Designing a Minibinder for a Streptomyces Polyketide Cyclase

A loop phenylalanine offers its aromatic ring at one side of this site on the target, a polyketide cyclase from Streptomyces. Nearby lie histidines, a glycine-rich loop and a helix bearing charged residues. The binder has 64 residues and meets this surface with two helices. All structures and binding effects described here come from computation, and none has been measured.

Target sequence: MGSVTGSISISVPFADVFAVVSDPERLPDWCTDFARASRKDGDHWTVDTPFGPVEVRSSADRGTGVVDFRVVSEHGDHRAFTRLIAVSDNESEFVFTRLFGAGEGEAEAPQLLAVIEGRLKALSSLF

Starting binder sequence: SQEEKIERKKLFLGTARSYLTNALYNIENSDDPALTPEAKEEKMEKVTKGVEQAAIDYWEGLQQ

Predicted complex (target, then binder):
């Protein structure tokens, strides 16, 4: 059991990045590999993906910069843990940790990291 | 741009591989007594074909 972690520096204020990452409606803007559309559905979000709709639950705490995600599909659950850090008034650091899912381990780590890095690059490009 | 399409394809393929890995593992290791070995094989084939089709559809969408 393990995880992979990527991070990125974005030269904008904490509030600008937090507004995007804390709002699951914005997932299609930066998790382009996964989310085609996102809509609020009671106490969770239904996200349309290339593999069918999935349930996404998130919690966000502006005070700590923590944003956690749980993705539930017919074939399993995935969890990602993120932290946004105010480095200065106009510089933020965003950390994204994805736990290995079923059947994943060290052999999958490079590919999973590449996915994370791609999502972080997409996020940065929004600003 | 062509570079952006290549990057998006690579990102998608990574996500697709992860999805398939998780699904196949969970099907194969299911303790559901209703899932005979034949039923497990059938489900694994269906998921695999579904992911293959999703990849074709995604790639064709990028060619627009």
């Amino acid at each position: 059991m393990g995880s992979v972690t990527g991070s990125i520096s974005i030269s904008v204020p904490f509030a600008d990045v937090f507004a995007v990452v804390s709002d699951p409606e914005r997932l299609p803007d930066w998790c382009t590999d996964f989310a085609r559309a996102s809509r609020k559905d009671g106490d969770h979000w239904t996200v349309d993906t290339p593999f069918g709709p999935v349930e996404v639950r998130s919690s966000a705490d502006r005070g700590t910069g923590v944003v956690d995600f749980r993705v539930v599909s017919e074939h399993g659950d995935h969890r990602a843990f993120t932290r946004l850090i105010a480095v200065s008034d106009n510089e933020s650091e965003f950390v994204f940790t994805r736990l290995f899912g079923a059947g994943e381990g060290e052999a999958e780590a490079p590919q999973l990291l590449a996915v994370i890095e791609g999502r972080l690059k997409a996020l940065s490009s929004l600003f | 741009s062509q570079e952006e399409k290549i990057e998006r394809k690579k990102l998608f393929l990574g996500t697709a591989r992860s999805y398939l890995t998780n699904a196949l593992y969970n099907i194969e290791n299911s303790d559901d007594p209703a899932l005979t070995p034949e039923a497990k094989e059938e489900k694994m084939e269906k998921v695999t074909k579904g992911v293959e089709q999703a990849a074709i559809d995604y790639w064709e969408g990028l060619q627009q």

Every change is made in the binder. Each mutant is built from, and compared with, the best design so far, called the working design.

Does Thr15Arg enhance predicted affinity over the starting design? Thr15, on the binder's first helix, hydrogen-bonds to target Asp33 and rests against it. No, predicted affinity is diminished. The arginine forms a salt bridge with Asp33 and touches target Val115, but it also approaches target Arg119. Repulsion between the positive charges may outweigh the new pairing.

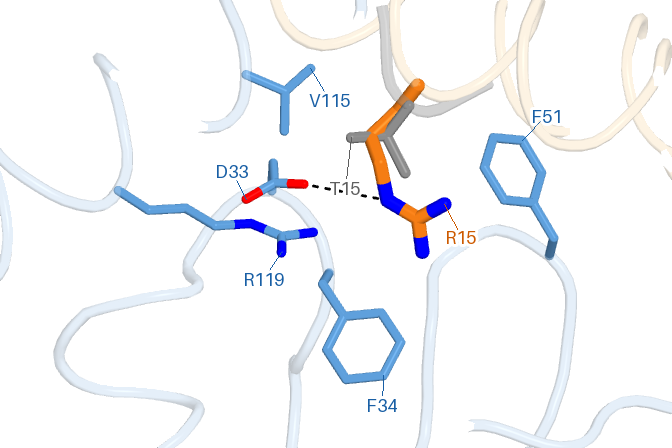
Thr15Arg near target Asp33, Val115 and Arg119, with the old side chain gray, the new one orange and target residues blue. The close-ups each come from a single predicted structure, whose polar contacts are dashed; the discussion ignores those that don't recur across predictions.

Is the Asn22Phe mutant predicted to bind better or worse? Asn22, on the first helix, touches target Gly101 and hydrogen-bonds to Glu104 and the Ala102 backbone in the same loop. Far worse; predicted binding drops sharply. The mutant cannot be placed reliably on the target, possibly because a bulky ring cannot replace the amide's hydrogen bonds.

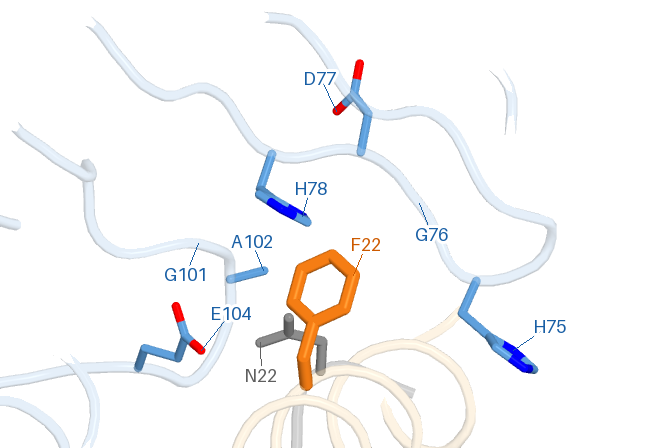
Asn22Phe among target His78, Gly101, Ala102 and Glu104.

Does Thr21Ile/Gly50Lys make the modelled association less stable? Thr21, on the first helix, lies against target Gly103, while Gly50, on the second, has no lasting contact. No, the modelled association becomes more stable, and this mutant becomes the working design. Ile21 still meets Gly103, and Lys50 lies along target Phe51 and hydrogen-bonds to its backbone. Binder Arg17 gains a salt bridge to target Glu108, though Asn22 loses its bond to target Glu104. Either change could be responsible.

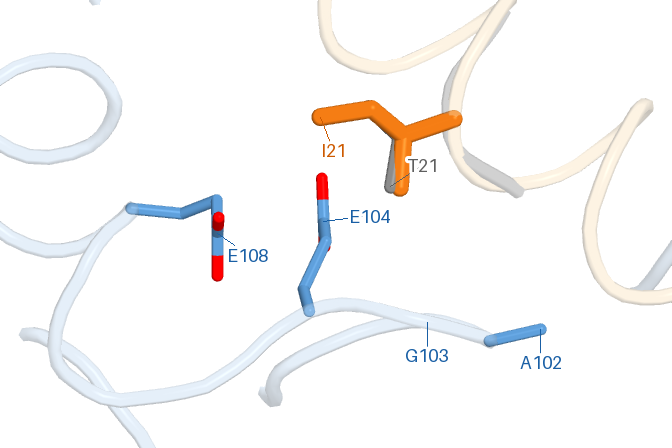
Thr21Ile beside target Gly103, Glu104 and Glu108.

On this new background, does Asn22Phe enhance predicted affinity? Asn22 now touches target His78 and Gly101 and hydrogen-bonds to His78 and the Ala102 backbone. No, predicted affinity is greatly diminished. The ring spreads across target His75, Gly76, Asp77, Gly101 and Ala102, but this broader contact apparently cannot compensate for the missing hydrogen bonds.

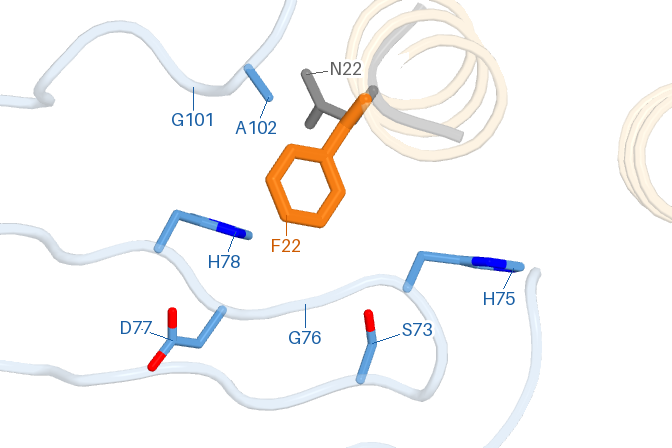
Asn22Phe with target His75, Gly76, Asp77, Gly101 and Ala102.

Should Arg8Glu/Asn22Leu be expected to bind better or worse? Arg8, early in the first helix, only grazes target Thr32, while Asn22 links target His78 and Ala102. Worse; predicted binding drops. Glu8 finds no steady partner, and Leu22 rests on target Gly101 and Glu104 without hydrogen bonding. Leucine is close to asparagine in size, so lost polarity is a plausible cause, although the charge reversal may contribute.

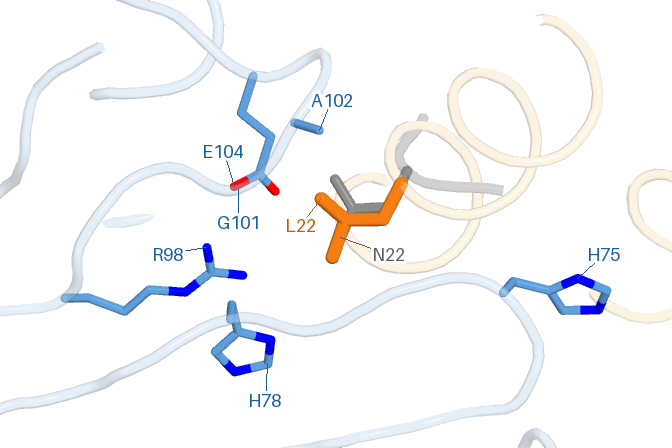
Asn22Leu near target His78, Gly101 and Glu104.

Does Leu11Lys/Ala16Pro/Arg17Ala/Tyr19Gln make the computed complex less stable? Along the first helix, Leu11 touches target Gly118, Ala16 meets target Phe51, Arg17 bonds to target Glu108 and Gln111, and Tyr19 lies against target Phe51 and His75. Yes, the computed complex is far less stable, and no dependable arrangement emerges. Proline may distort the helix while other changes remove a salt bridge and aromatic packing.

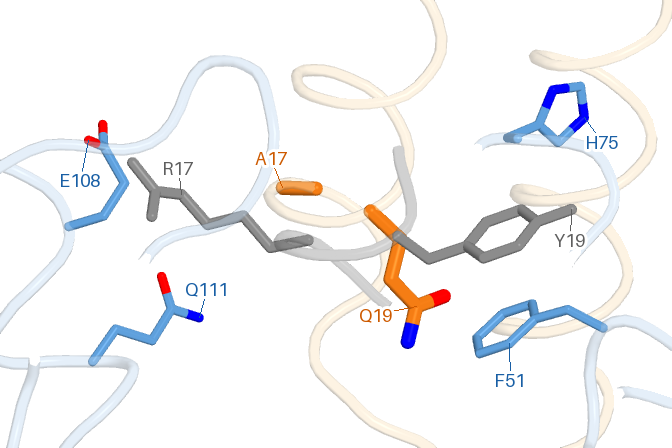
Tyr19Gln and Arg17Ala laid onto the earlier design's pose, with target Phe51, His75, Glu108 and Gln111.

Does Ile21Tyr/Asn22Phe/Val47His/Ala54Asn raise predicted affinity? Ile21 and Asn22 face the target loop around Ala102, while Val47 and Ala54, on the second helix, touch target His75 and Phe51 respectively. No, predicted affinity falls steeply, and the binder's placement is uncertain. Asn22Phe was very costly alone and may be sufficient explanation, so little can be learned about its companions.

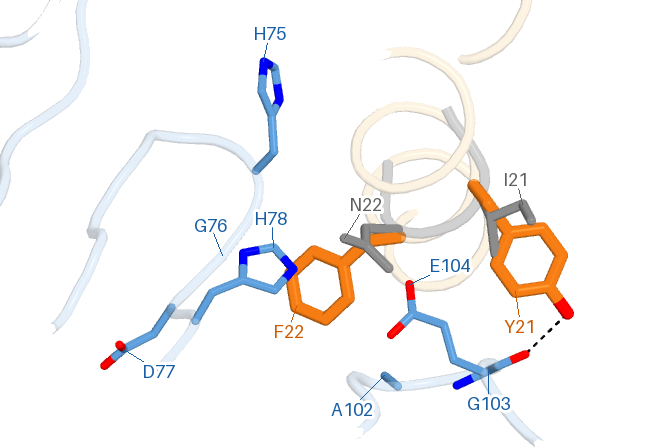
Asn22Phe and Ile21Tyr near target His75, His78, Ala102 and Gly103.

Is modelled binding better or worse with Asn22Ile/Tyr25Ile/Ala54Val/Tyr58Leu? Asn22 bonds to target His78 and Ala102, Tyr25 covers target Ala102 and Gly103, Ala54 meets target Phe51, and Tyr58 brushes target Thr32. Modelled binding is much worse. Ile25 keeps the loop contacts, and Val54 and Leu58 reach target Pro50, but Ile22 sits against the target loops without hydrogen bonds. That loss fits the earlier results at position 22, though it is not isolated here.

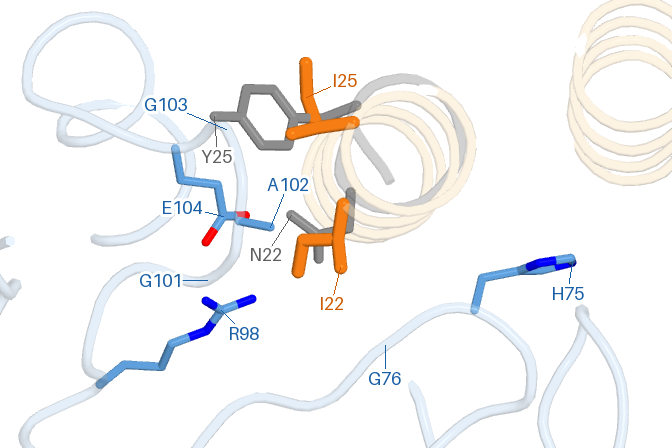
Asn22Ile and Tyr25Ile beside target Gly76, Gly101, Ala102 and Gly103.

Does Leu13Ser/Arg17Glu/Asn22Tyr/Lys50Leu lower the predicted stability of the complex? Leu13 skims target Gln111, Arg17 pairs with target Glu108, Asn22 bonds to target His78 and Ala102, and Lys50 holds the backbone of target Phe51. Yes, predicted stability is much lower. Without a trustworthy structure the cause is unclear, but an acid near Glu108, a ring at position 22 and the loss of lysine's hydrogen bond are all candidates.

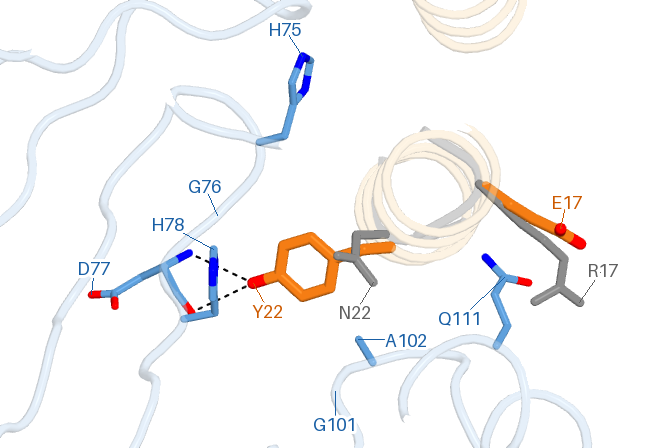
Asn22Tyr and Arg17Glu with target His78, Ala102 and Gln111.

Does Phe12Trp/Arg17Thr/Tyr19Val/Ile21Phe show enhanced computed affinity? Phe12 rests on target Pro50 and Phe51, Arg17 engages target Glu108 and Gln111, Tyr19 meets target Phe51 and His75, and Ile21 touches target Gly103. No, computed affinity is far lower, and the new contacts cannot be assigned. The changes may disrupt the aromatic packing around Phe51, and threonine and valine, which branch near the backbone, tend to suit helices poorly.

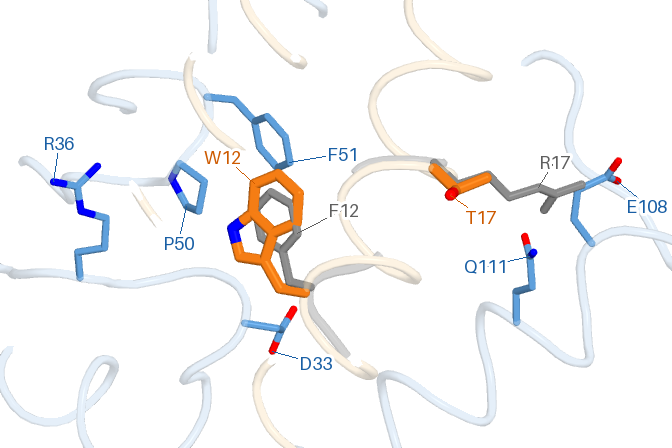
Phe12Trp and Arg17Thr near target Pro50, Phe51, Glu108 and Gln111.

Is Gly14Thr/Val47His predicted to bind better or worse? Gly14, on the first helix, lies just within reach of target Gln111 and Val115, and Val47 touches target His75. Far worse; predicted binding drops heavily. Thr14 settles against Gln111 and Val115, while His47 contacts target Glu74 instead of His75. Packing increases elsewhere too, so the contacts do not readily explain the size of the loss.

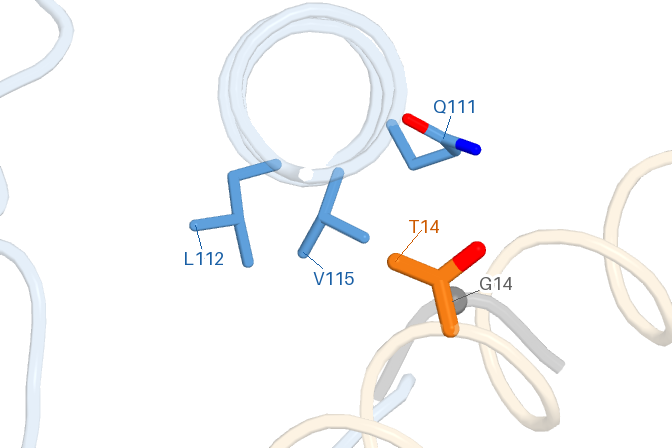
Gly14Thr facing target Gln111, Leu112 and Val115.

Does Ile21Thr/Tyr58Trp make the modelled association less stable? Ile21 sits on target Gly103, and Tyr58, on the second helix, lightly touches target Thr32. Yes, the modelled association becomes less stable. Thr21 keeps the Gly103 contact, and Trp58 makes no consistent one. Isoleucine may cover the loop or support the binder's helix better than threonine, but the tryptophan could also account for the decline.

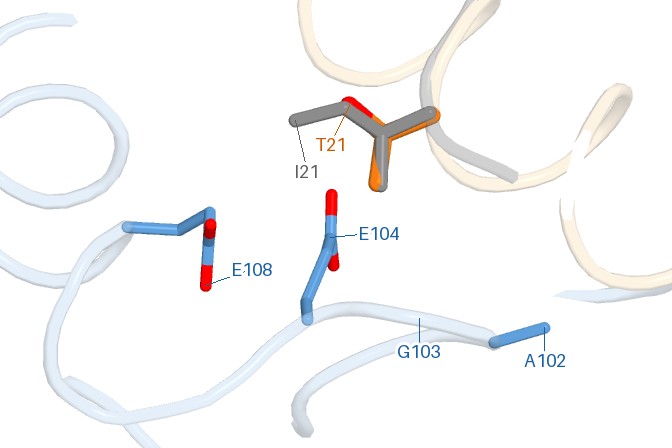
Ile21Thr beside target Ala102, Gly103 and Glu104.

Does Gly61Asp enhance predicted affinity? Gly61 lies near the end of the second helix and has no regular contact with the target. Yes, predicted affinity is enhanced, and the change joins the working design. Asp61 forms a salt bridge with target Arg36, probably extending the interface at its edge. Replacing a flexible glycine may also steady the helix.

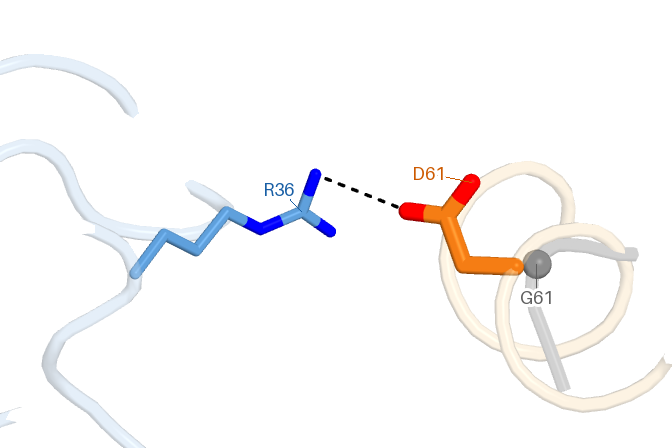
Gly61Asp with target Arg36.

Would Tyr19Thr/Tyr58Glu be expected to bind better or worse? Tyr19 lies against target Phe51 and His75, while Tyr58 loosely borders target Thr32, Asp33, Arg36 and Pro50. Much worse; predicted binding falls sharply. Thr19 keeps the same partners, Glu58 only grazes Arg36, and binder Lys50 stops packing against target Phe51. The smaller side chains probably bury less surface than the rings did, though their separate costs are unknown.

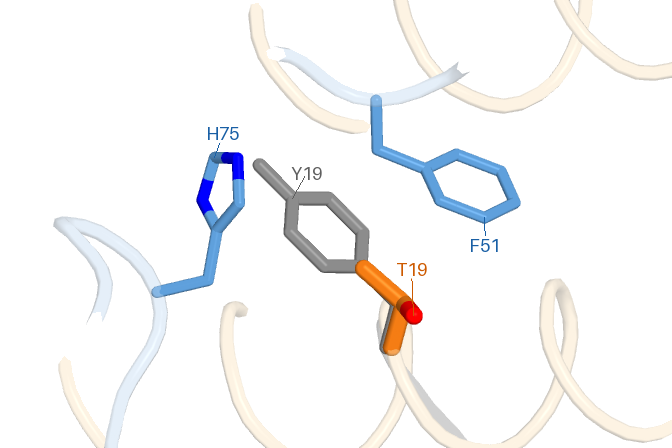
Tyr19Thr near target Phe51 and His75.

Does Asn22Thr make the computed association less stable? Asn22 hydrogen-bonds to target His78 and the Ala102 backbone. No, computed stability is about the same, and the working design keeps asparagine. Thr22 preserves those bonds and nestles against the same residues, suggesting that a small side chain with a hydroxyl can stand in for the amide.

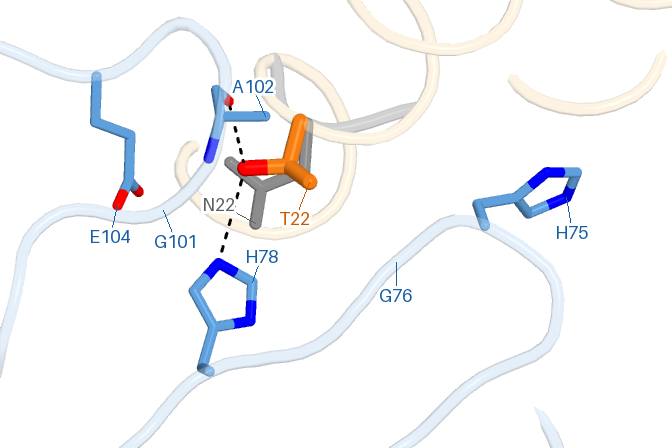
Asn22Thr among target His78, Gly101 and Ala102.

Does Gly14Tyr/Asn22Thr/Val51Phe/Glu60Arg enhance modelled affinity? Gly14 scarcely reaches target Gln111 and Val115, and Asn22 bonds to target His78 and Ala102. On the second helix, binder Val51 touches target Phe51, and Glu60 has no steady partner. Yes, modelled affinity is enhanced, and all four changes are carried forward. Tyr14 lies across target Gln111, Ala114 and Val115, Thr22 retains the hydrogen bonds, and the binder's new Phe51 meets the target's Phe51. Arg60 remains unengaged. Added aromatic packing plausibly helps, but this mutant alone cannot apportion the credit.

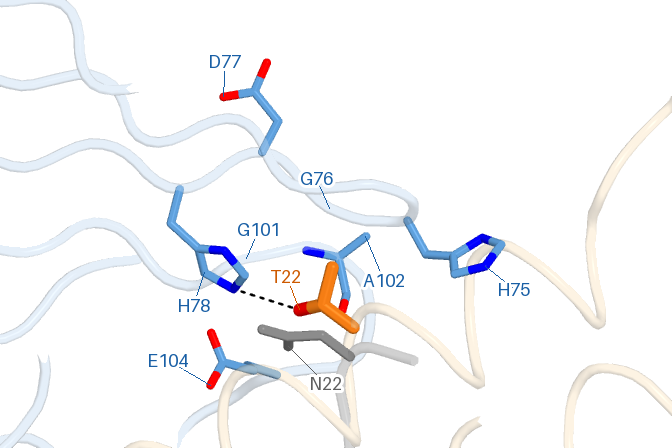
Asn22Thr with target His75, His78, Ala102 and Glu104.

Is the reversal Thr22Asn predicted to bind better or worse? Thr22 fits against target His78 and Ala102, hydrogen-bonding to the former and to the backbone of the latter. Worse; predicted binding drops, so threonine stays. Asn22 keeps the bonds but loses the packing against Ala102, while binder Tyr19 and Ile21 lose touch with target Val71 and Glu104 respectively. Since the two residues were comparable earlier, threonine's advantage seems to depend on the surrounding changes.

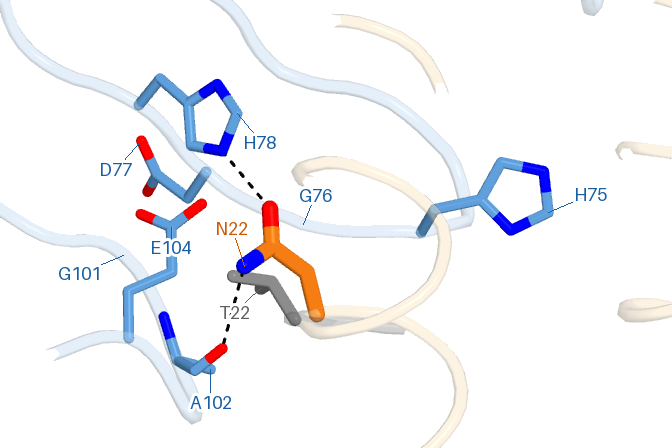
Thr22Asn near target His78, Ala102 and Glu104.

Does Tyr14Asn/Ile21Thr/Thr22Arg/Phe51Val make the predicted complex less stable? Tyr14 covers the target helix around Ala114, Ile21 touches target Gly103, Glu104 and Glu108, Thr22 links target His78 and Ala102, and binder Phe51 meets target Phe51. Yes, the predicted complex is far less stable. Asn14 retains only target Gln111 and Thr21 only Gly103, while Val51 still touches the target ring. Arg22 bonds to His78 and pairs with Glu104, but it loses the Ala102 backbone bond and approaches target Arg98. Reduced packing and charge repulsion may both contribute.

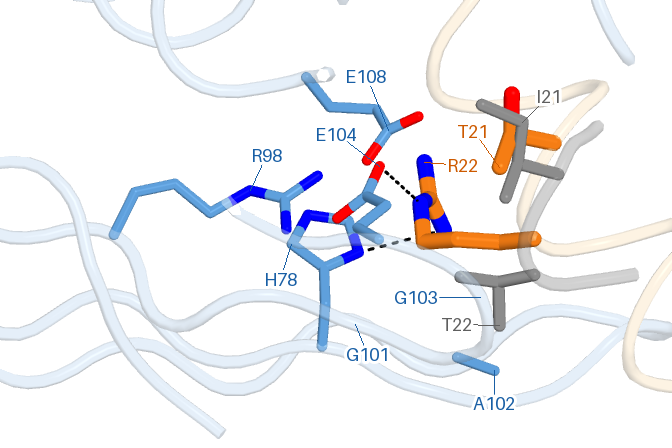
Thr22Arg and Ile21Thr with target His78, Arg98, Gly103 and Glu104.

The best design overall carries Gly14Tyr/Thr21Ile/Asn22Thr/Gly50Lys/Val51Phe/Glu60Arg/Gly61Asp. It is predicted to bind far better than the starting design, and its interface is modelled with confidence.

Final binder sequence: SQEEKIERKKLFLYTARSYLITALYNIENSDDPALTPEAKEEKMEKVTKKFEQAAIDYWRDLQQ

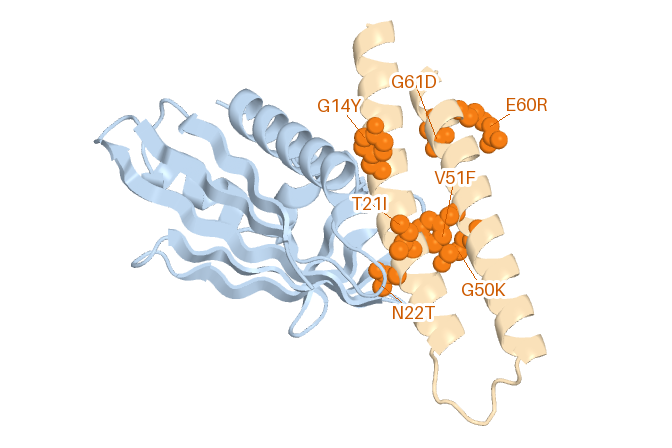
The final complex, with the target pale blue, the binder pale orange and side chains that differ from the start shown as orange spheres.

The predictions favor, most clearly, a small polar side chain at binder position 22 that can hydrogen-bond to target His78 and the Ala102 backbone. Threonine and asparagine both serve, with threonine preferred in the final setting. Phenylalanine is costly on its own, and every mutant carrying leucine, isoleucine, tyrosine or arginine there also loses ground. Other polar anchors line the first helix: Thr15 bonds to target Asp33, Arg17 to target Glu108 and Gln111, and Ser18, which was never varied, to target Arg98 and Glu104.

Around target Phe51, the favored design gathers the rings of binder Phe12, Tyr19 and Phe51 with the small Ala54. It also lays Tyr14 on the target helix, and Ile21 and Tyr25 over the loop at target Gly103, although evidence for these positions comes from combined changes. An acid at position 61 helps by itself, probably through target Arg36, but neither that salt bridge nor the Lys50 backbone bond appears among the final model's steady contacts. The predictions argue against bulky or nonpolar residues at position 22 and arginine near target Arg119, and more tentatively against proline in the first helix or giving up Arg17 or Tyr19.